The target is a PEP-CTERM protein-sorting domain-containing protein from Sphaerotilus.

Target sequence: MNNLGFKNISVLAAAVFALGASVAQAQSIPLNDASFENVDLHAAWGDSTGGASTAPLGGFLGSQYAALDAGESIYQSFTAAVGGLYNVNFWATGDGRSRIFNSLDLNTALGTSGDPMTSWGTAWTAATYSFTAIAGESYHLYFSGKGSPFGVDAVSVAAAVPEPESYAMMLAGLSALGFMARRRKQSQA

Starting minibinder: GEISYEELLAQMQRKNDNIYMAEDELAEAEAEGEGAEDEIKKLKKKIAEMKKERKKLFDEYKAAQAQ

Backbone model:
């Protein structure tokens, strides 16, 4: 009787389970002035039109927020040190949109807060969307005003924890490998 | 002899914003349905031309960087 197959399967399953748990960590991108508290937002944010400004009062977080008139946009650039799924989060009022681009392809947005644009209303509304990053590549995060002043505040970008469906597919895959390994051991006996 | 990457970003963002506004207008015209067929055709042509100019700018920048 060879009991080594059962021990090997158990050790492998425990090791893979421990490794899976250790890699499920979120990583935040350190955005500069993400709550727009600088008097001049251009200290941290690029401004493609030059007209963007902060509003001095009424922010979601802190006192200030970015106020973008129609045709105004701001951006910040960052490098994703870790590949995978990222969430973009922000609070919004008014009329506008967010998009994110890989620096290598400025023609196609990787993610957006909505197409067609959604009006956010007069109260601060939480917004989120996702994109997939490639490790070591750079990205440009944009906010663009489209109508009534677009208010933006409390911006964050963070790596997402895998979805429950993704955990289920990983577990199913590991179970299938364990089942096939067990069948190989039994057929050899 | 070519623009900086920051100038490229500014020009591309202006082109993108114009395309996105026209695509929003197209979606509105398509939702109206009957009576909007000529507007839909004009918007689709305008968007295609704008996308061609956007791609031309980006491709020319990348070609110059490869020199």
């Amino acid at each position: 009787m060879n009991n080594l197959g059962f021990k090997n399967i158990s050790v492998l399953a425990a090791a893979v389970f421990a490794l899976g748990a250790s890699v499920a960590q979120a990583q935040s991108i350190p955005l500069n002035d993400a709550s727009f508290e600088n008097v001049d937002l251009h200290a941290a944010w690029g401004d493609s039109t030059g007209g963007a400004s902060t509003a001095p009062l009424g922010g979601f977080l802190g006192s200030q927020y970015a106020a973008l008139d129609a045709g105004e946009s701001i951006y910040q650039s960052f490098t994703a040190a870790v590949g995978g799924l990222y969430n973009v989060n922000f609070w919004a009022t008014g009329d506008g949109r967010s998009r994110i681009f890989n620096s290598l392809d400025l023609n196609t947005a990787l993610g957006t807060s909505g197409d067609p644009m959604t009006s956010w209303g007069t109260a601060w509304t939480a917004a989120t969307y996702s994109f997939t990053a490639i490790a070591g590549e750079s990205y440009h995060l944009y906010f663009s005003g489209k109508g009534s002043p677009f208010g933006v505040d409390a911006v964050s970008v963070a790596a997402a924890v895998p979805e429950p469906e993704s955990y289920a597919m990983m577990l199913a895959g590991l179970s299938a490998l364990g089942f096939m390994a067990r069948r190989r051991k039994q057929s050899q006996a | 002899g070519e623009i900086s990457y920051e100038e490229l970003l500014a020009q591309m963002q202006r082109k993108n914003d114009n395309i996105y506004m026209a695509e929003d207008e197209l979606a509105e015209a398509e939702a109206e349905g009957e009576g909007a067929e000529d507007e839909i055709k004009k918007l689709k042509k305008k968007i295609a031309e704008m996308k061609k100019e956007r791609k031309k700018l980006f491709d020319e920048y990348k070609a110059a960087q490869a020199q």

Every structure and binding change here is a computational prediction, not an observation.

## Step 1: Tyr5 and Met21

Problem: In the binder's first helix, Tyr5 hydrogen-bonds to target His140 and the Ser103 backbone and rests against Leu106. Met21 grazes target Lys146. How does p.Tyr5Ser + p.Met21Ser look for predicted binding?

Solution: Very poor beside the parent, the best design so far, which stays. No reliable bound arrangement emerges. Serine is probably too short to replace tyrosine's contacts.

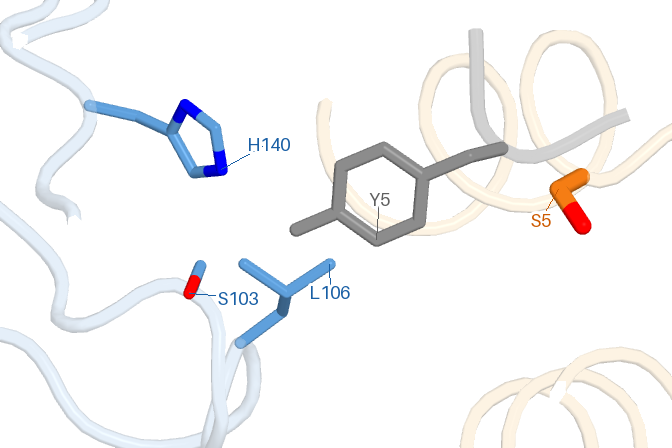
p.Tyr5Ser overlaid on the parent's pose near target Ser103, Leu106 and His140, with old side chains gray, new ones orange and target residues blue. The close-ups each come from a single predicted structure, whose polar contacts are dashed; the text follows the consensus of the predictions, so the two can differ.

## Step 2: Tyr5 and Asp17

Problem: Binder Asp17 hydrogen-bonds to target Ser144 and, through backbone, Lys146. With Tyr5 also changing, is p.Tyr5Trp + p.Asp17Ser predicted to bind more strongly or more weakly than the parent?

Solution: Far more weakly, with no dependable placement. Tryptophan is aromatic but bulkier and lacks tyrosine's hydroxyl, which may matter beside target His140.

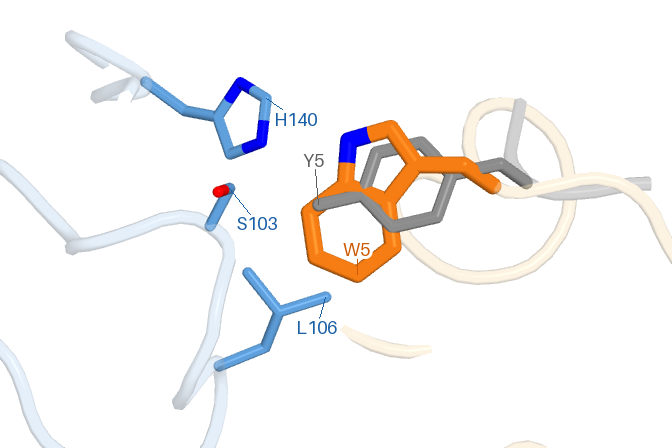
p.Tyr5Trp overlaid on the parent's pose, with target Ser103, Leu106 and His140.

## Step 3: Leu9 and Tyr20

Problem: Binder Leu9 nestles against target Tyr75, Leu106 and His140, and binder Tyr20 against target Arg99. Does p.Leu9Gln + p.Tyr20Met leave predicted binding better or worse?

Solution: Much worse, and the binder's position becomes uncertain. A polar amide may suit that largely hydrophobic patch poorly, while methionine offers arginine no ring to lie against.

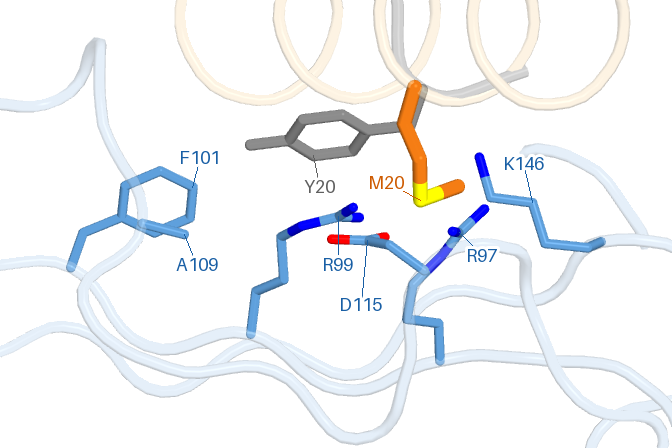
p.Tyr20Met overlaid on the parent's pose, with target Arg97, Arg99 and Phe101.

## Step 4: Tyr20 and Arg54

Problem: On the binder's second helix, Arg54 lies against target Asn107, hydrogen-bonding to its side chain and backbone. Tyr20 still meets target Arg99. What is the predicted outlook for p.Tyr20Ala + p.Arg54Leu?

Solution: Bleak: binding falls sharply, with no convincing complex. Leucine's side chain cannot hydrogen-bond and alanine has little reach, so either could be responsible.

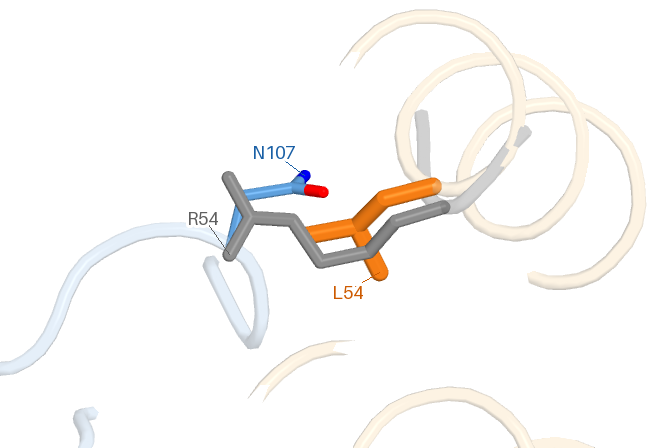
p.Arg54Leu overlaid on the parent's pose, with target Asn107.

## Step 5: Ala10 and Asp17

Problem: Binder Ala10 touches target Ser48, and Asp17 bonds to target Ser144 and Lys146. Which describes p.Ala10Gly + p.Asp17Asn in the prediction, a stronger binder or a weaker one?

Solution: A far weaker one, without a settled position. Glycine can loosen a helix and asparagine removes a charge, but the contacts do not reveal the cause.

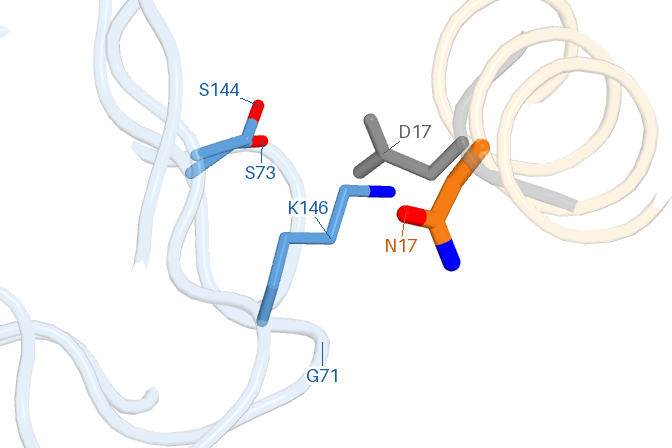
p.Asp17Asn overlaid on the parent's pose, with target Gly71, Ser73, Ser144 and Lys146.

## Step 6: Met12 and Phe58

Problem: Binder Met12 leans on target Leu106 and Asn107, while Phe58, on the second helix, covers target Leu104, Asp105 and Leu106. Is binding expected to be better or worse with p.Met12Ile + p.Phe58Glu?

Solution: Far worse, with no trustworthy fit. Glutamate would put negative charge beside leucines and an aspartate, plausibly a poor match. Isoleucine's branching may also interfere.

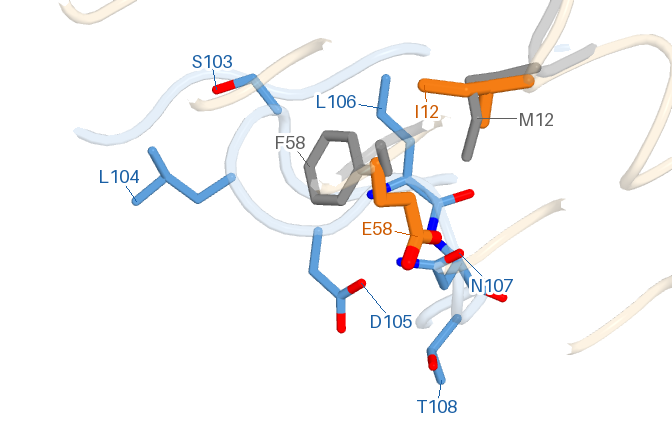
p.Met12Ile + p.Phe58Glu overlaid on the parent's pose, with the target's Ser103 to Thr108 loop.

## Step 7: Arg54 and Lys55

Problem: Binder Arg54 hydrogen-bonds to target Asn107, which binder Lys55 only brushes. How does modelled binding fare with p.Arg54His + p.Lys55Asn?

Solution: Very poorly, and the binder cannot be placed reliably. Histidine can hydrogen-bond, but probably lacks arginine's reach.

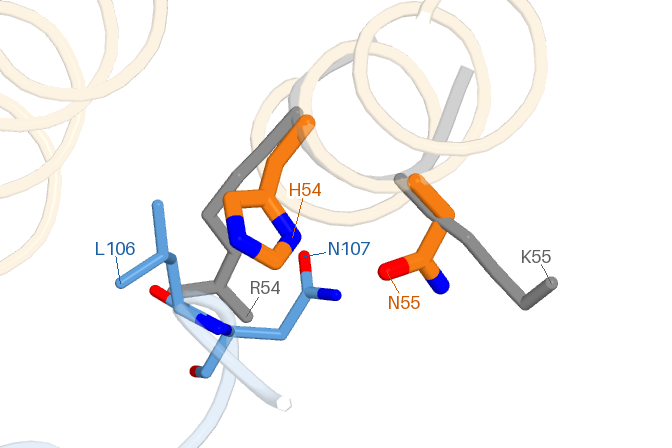
p.Arg54His + p.Lys55Asn overlaid on the parent's pose, with target Leu106 and Asn107.

## Step 8: Leu9 and Met12

Problem: Binder Leu9 and Met12, a helical turn apart, both contact target Leu106. Is p.Leu9Phe + p.Met12Glu a stronger or weaker predicted binder than the parent?

Solution: A much weaker one, with no clear bound position. Phenylalanine may crowd target Tyr75 and His140, and glutamate would bring charge against a leucine.

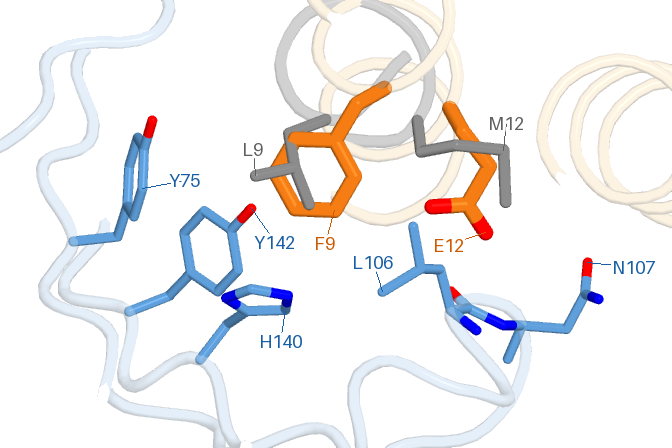
p.Leu9Phe + p.Met12Glu overlaid on the parent's pose, with target Tyr75, Leu106, Asn107 and His140.

## Step 9: Tyr5 and Phe58

Problem: Binder Tyr5 and Phe58 meet the target's Ser103 to Leu106 stretch from different helices. Does p.Tyr5Leu + p.Phe58Leu make computed binding better or worse?

Solution: Far worse, leaving the arrangement in doubt. Hydrophobicity alone seems insufficient: leucine supplies neither a broad, flat face nor tyrosine's hydroxyl.

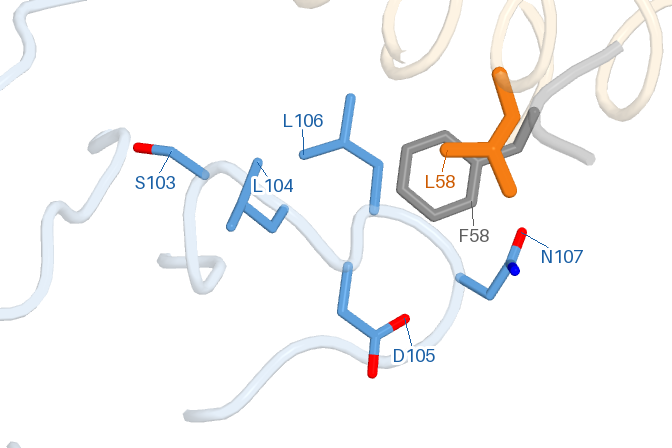
p.Phe58Leu with target residues Ser103 to Asn107.

## Step 10: Leu8 and Phe58

Problem: Binder Leu8 shares target Leu106 with Phe58. What are the predicted prospects for p.Leu8Lys + p.Phe58Ile?

Solution: Very poor, with no credible complex, so the starting design remains the parent. Lysine adds charge near a hydrophobic contact, and isoleucine may not reproduce phenylalanine's fit.

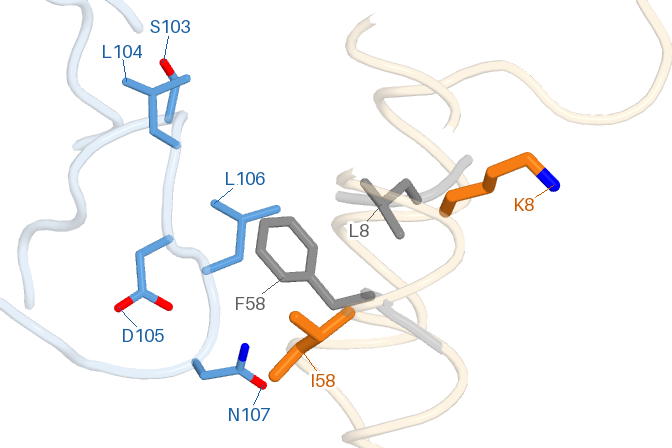
p.Leu8Lys + p.Phe58Ile overlaid on the parent's pose, with target residues Ser103 to Asn107.

## Step 11: Ala10 and Gln13

Problem: Binder Ala10 touches target Ser48. Gln13 contacts target Ser48, Ser73 and Tyr142 and hydrogen-bonds to Ser144. Should we expect a stronger or weaker binder from p.Ala10Pro + p.Gln13Phe?

Solution: A stronger one, by prediction, and it becomes the parent. Phe13 settles against target Tyr75, Phe101, His140 and Tyr142, while Pro10 only skims the surface. Binder Asp17 trades its bond to target Ser144 for bonds to Ser48 and Tyr142, and binder Leu8 leaves target Leu106. A ring among aromatic neighbors is the likeliest explanation, though proline's share is not isolated.

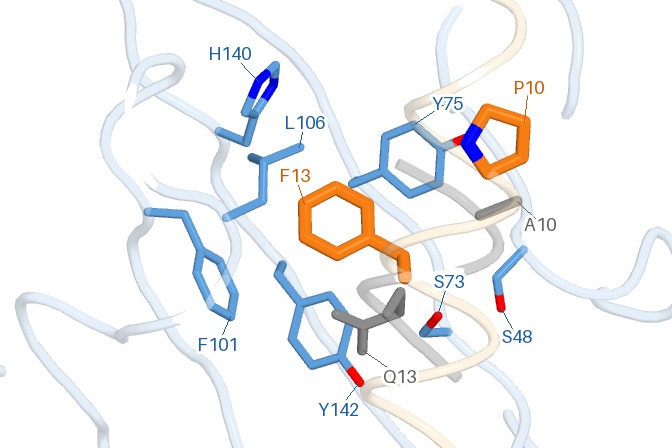
p.Ala10Pro + p.Gln13Phe with target Ser48, Tyr75, Phe101, His140 and Tyr142.

## Step 12: Phe58 and Gln65

Problem: Binder Phe58 covers target Leu104 to Leu106, and Gln65 has no lasting target contact. Is predicted binding better or worse after p.Phe58Tyr + p.Gln65Arg?

Solution: Much worse, so the parent stays. Tyr58 hydrogen-bonds to the target's Leu104 backbone and Arg65 touches that leucine, but binder Tyr5 loses its hold on target Ser103, Leu106 and His140. The new contacts seem to come at the expense of more valuable ones.

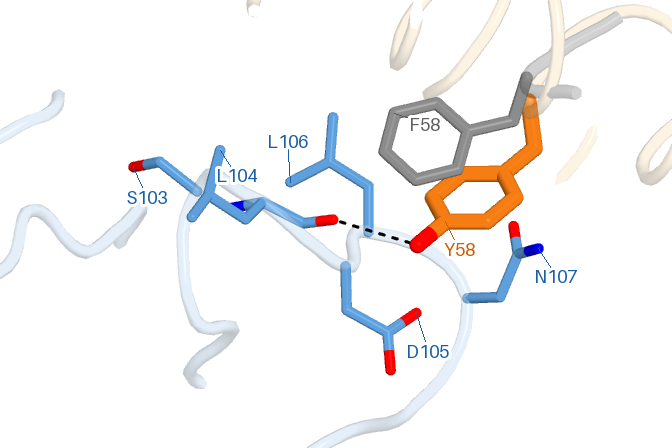
p.Phe58Tyr with target residues Ser103 to Asn107.

## Step 13: Glu25 and Glu39

Problem: Neither Glu25, on the binder's first helix, nor Glu39, on its second, steadily touches the target. How does p.Glu25Asp + p.Glu39Arg look for computed binding?

Solution: Promising: it improves, giving a new parent. Neither new residue makes steady contact. Binder Tyr20 shifts from target Phe101 toward Arg97, binder Asn16 loses its bond to the target's Leu106 backbone, and binder Glu23 approaches the like-charged target Asp115. These contacts do not explain the gain.

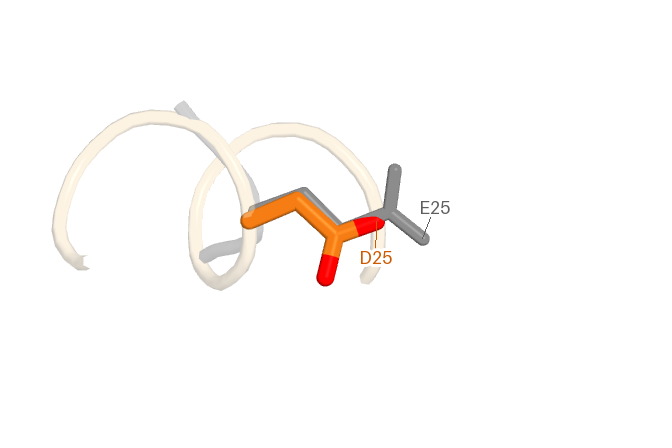
p.Glu25Asp, with no target residue close enough to draw.

## Step 14: Asn16 and Asp17

Problem: Binder Asn16 now just brushes target Phe101, Leu106 and Tyr142. Asp17 hydrogen-bonds to target Ser48, Ser73 and Tyr142 and rests on Gly71. Is p.Asn16Thr + p.Asp17Gly modelled as a stronger or weaker binder?

Solution: A stronger one, and both changes carry forward. Thr16 sits against target Tyr142, which Gly17 only grazes, and binder Glu23 no longer crowds target Asp115. Aspartate's bonds appear dispensable here, perhaps because burying its charge offsets them. The earlier serine and asparagine variants had other partner changes and another parent, so they need not conflict with this.

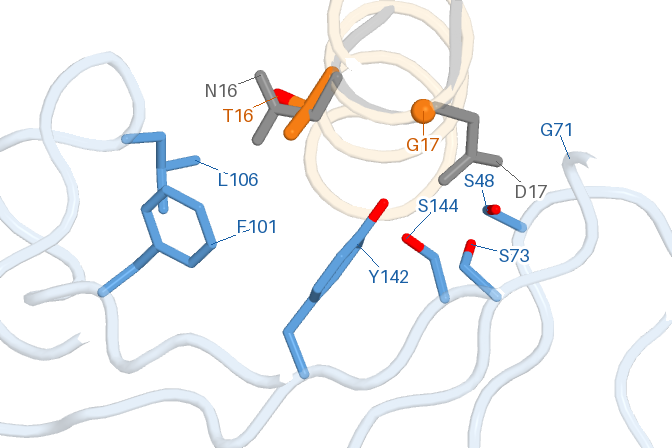
p.Asn16Thr + p.Asp17Gly with target Ser48, Gly71, Ser73, Phe101 and Tyr142.

## Step 15: Met21 and Lys55

Problem: Binder Met21 now rests on target Gly71, and Lys55 hardly reaches target Asn107. Does p.Met21Leu + p.Lys55Ser leave predicted binding better or worse?

Solution: Neither; it looks about equal, and the parent stays. Leu21 contacts target Ala70, Gly71 and Lys146, while Ser55 remains marginal. These peripheral positions seem to allow some latitude.

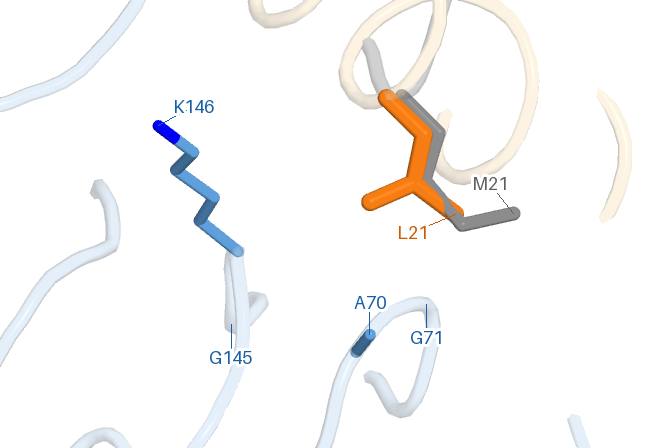
p.Met21Leu with target Ala70, Gly71 and Lys146.

## Step 16: Leu9 and Glu23

Problem: Binder Leu9 contacts target Tyr75, Leu106 and His140, and Glu23 grazes target Pro116. What is the binding forecast for p.Leu9Val + p.Glu23Met?

Solution: Unremarkable: predicted binding is essentially unchanged, so the parent is kept. Val9 retains target Tyr75 and His140 but not Leu106, and Met23 lies against target Pro116. Binder Tyr5 and Arg54 lose hydrogen bonds to target His140 and Asn107, respectively. Gains and losses may cancel.

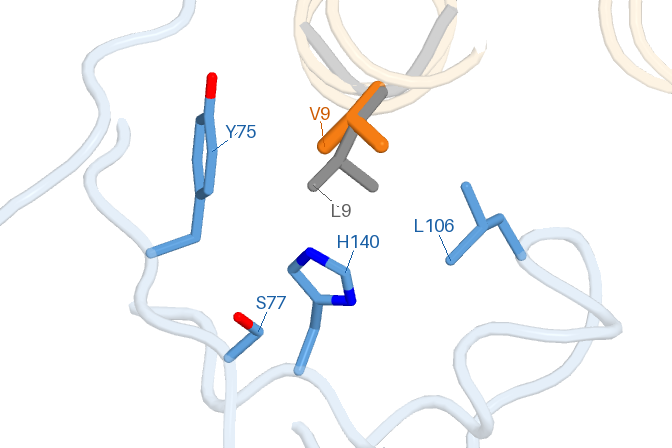
p.Leu9Val with target Tyr75, Leu106 and His140.

## Step 17: Arg14 and Asp24

Problem: Binder Arg14 skims target Ser48 and Thr49. Asp24 forms a salt bridge with target Arg97 and touches Lys146. Which describes p.Arg14Leu + p.Asp24Tyr, a stronger predicted binder or a weaker one?

Solution: A weaker one, and the parent stays. Leu14 remains marginal, while Tyr24 lies against target Pro116, Met117 and Lys146. The added packing probably fails to repay the lost salt bridge.

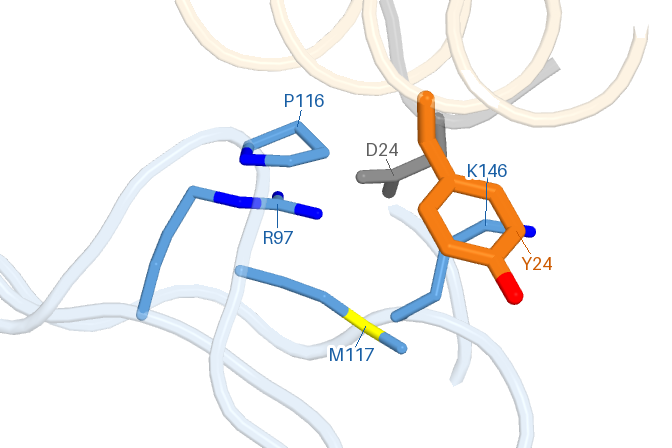
p.Asp24Tyr with target Arg97, Pro116, Met117 and Lys146.

## What the predictions favor

The best design comes from step 14 and carries p.Ala10Pro + p.Gln13Phe + p.Asn16Thr + p.Asp17Gly + p.Glu25Asp + p.Glu39Arg. It is predicted to bind far better than the start, with a confidently modelled interface.

Final sequence: GEISYEELLPQMFRKTGNIYMAEDDLAEAEAEGEGAEDRIKKLKKKIAEMKKERKKLFDEYKAAQAQ

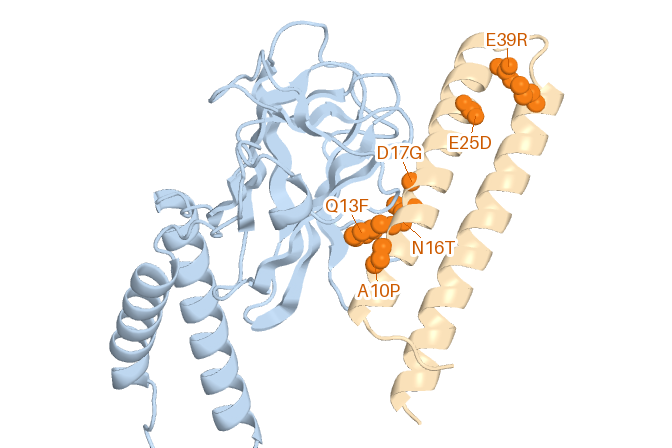
The final complex, with the target pale blue, the binder pale orange and side chains that differ from the start as orange spheres.

Because changes came in pairs, preferences at single positions are inferences. On the target's strands, the predictions favor binder Phe13 among Tyr75, Phe101, His140 and Tyr142, with a modest aliphatic residue, leucine or valine, at binder position 9. Compact Thr16 and Gly17 suit the surface at target Tyr142.

Around the target's Ser103 to Asn107 loop, they favor binder Tyr5 for its ring and hydroxyl, Met12 and Phe58 for nonpolar packing on target Leu106, and Arg54 for long-reaching hydrogen bonds to target Asn107. The target's basic patch suits a ring and acids: binder Tyr20 against target Arg97 and Arg99, with binder Asp24 and Glu28 forming salt bridges to target Arg97 and Lys146, respectively.

The predictions argue against placing charge beside target Leu106, replacing binder Tyr5 or Phe58 even with other aromatics, shortening binder Tyr20 or Arg54, and trading the Asp24 salt bridge for bulk.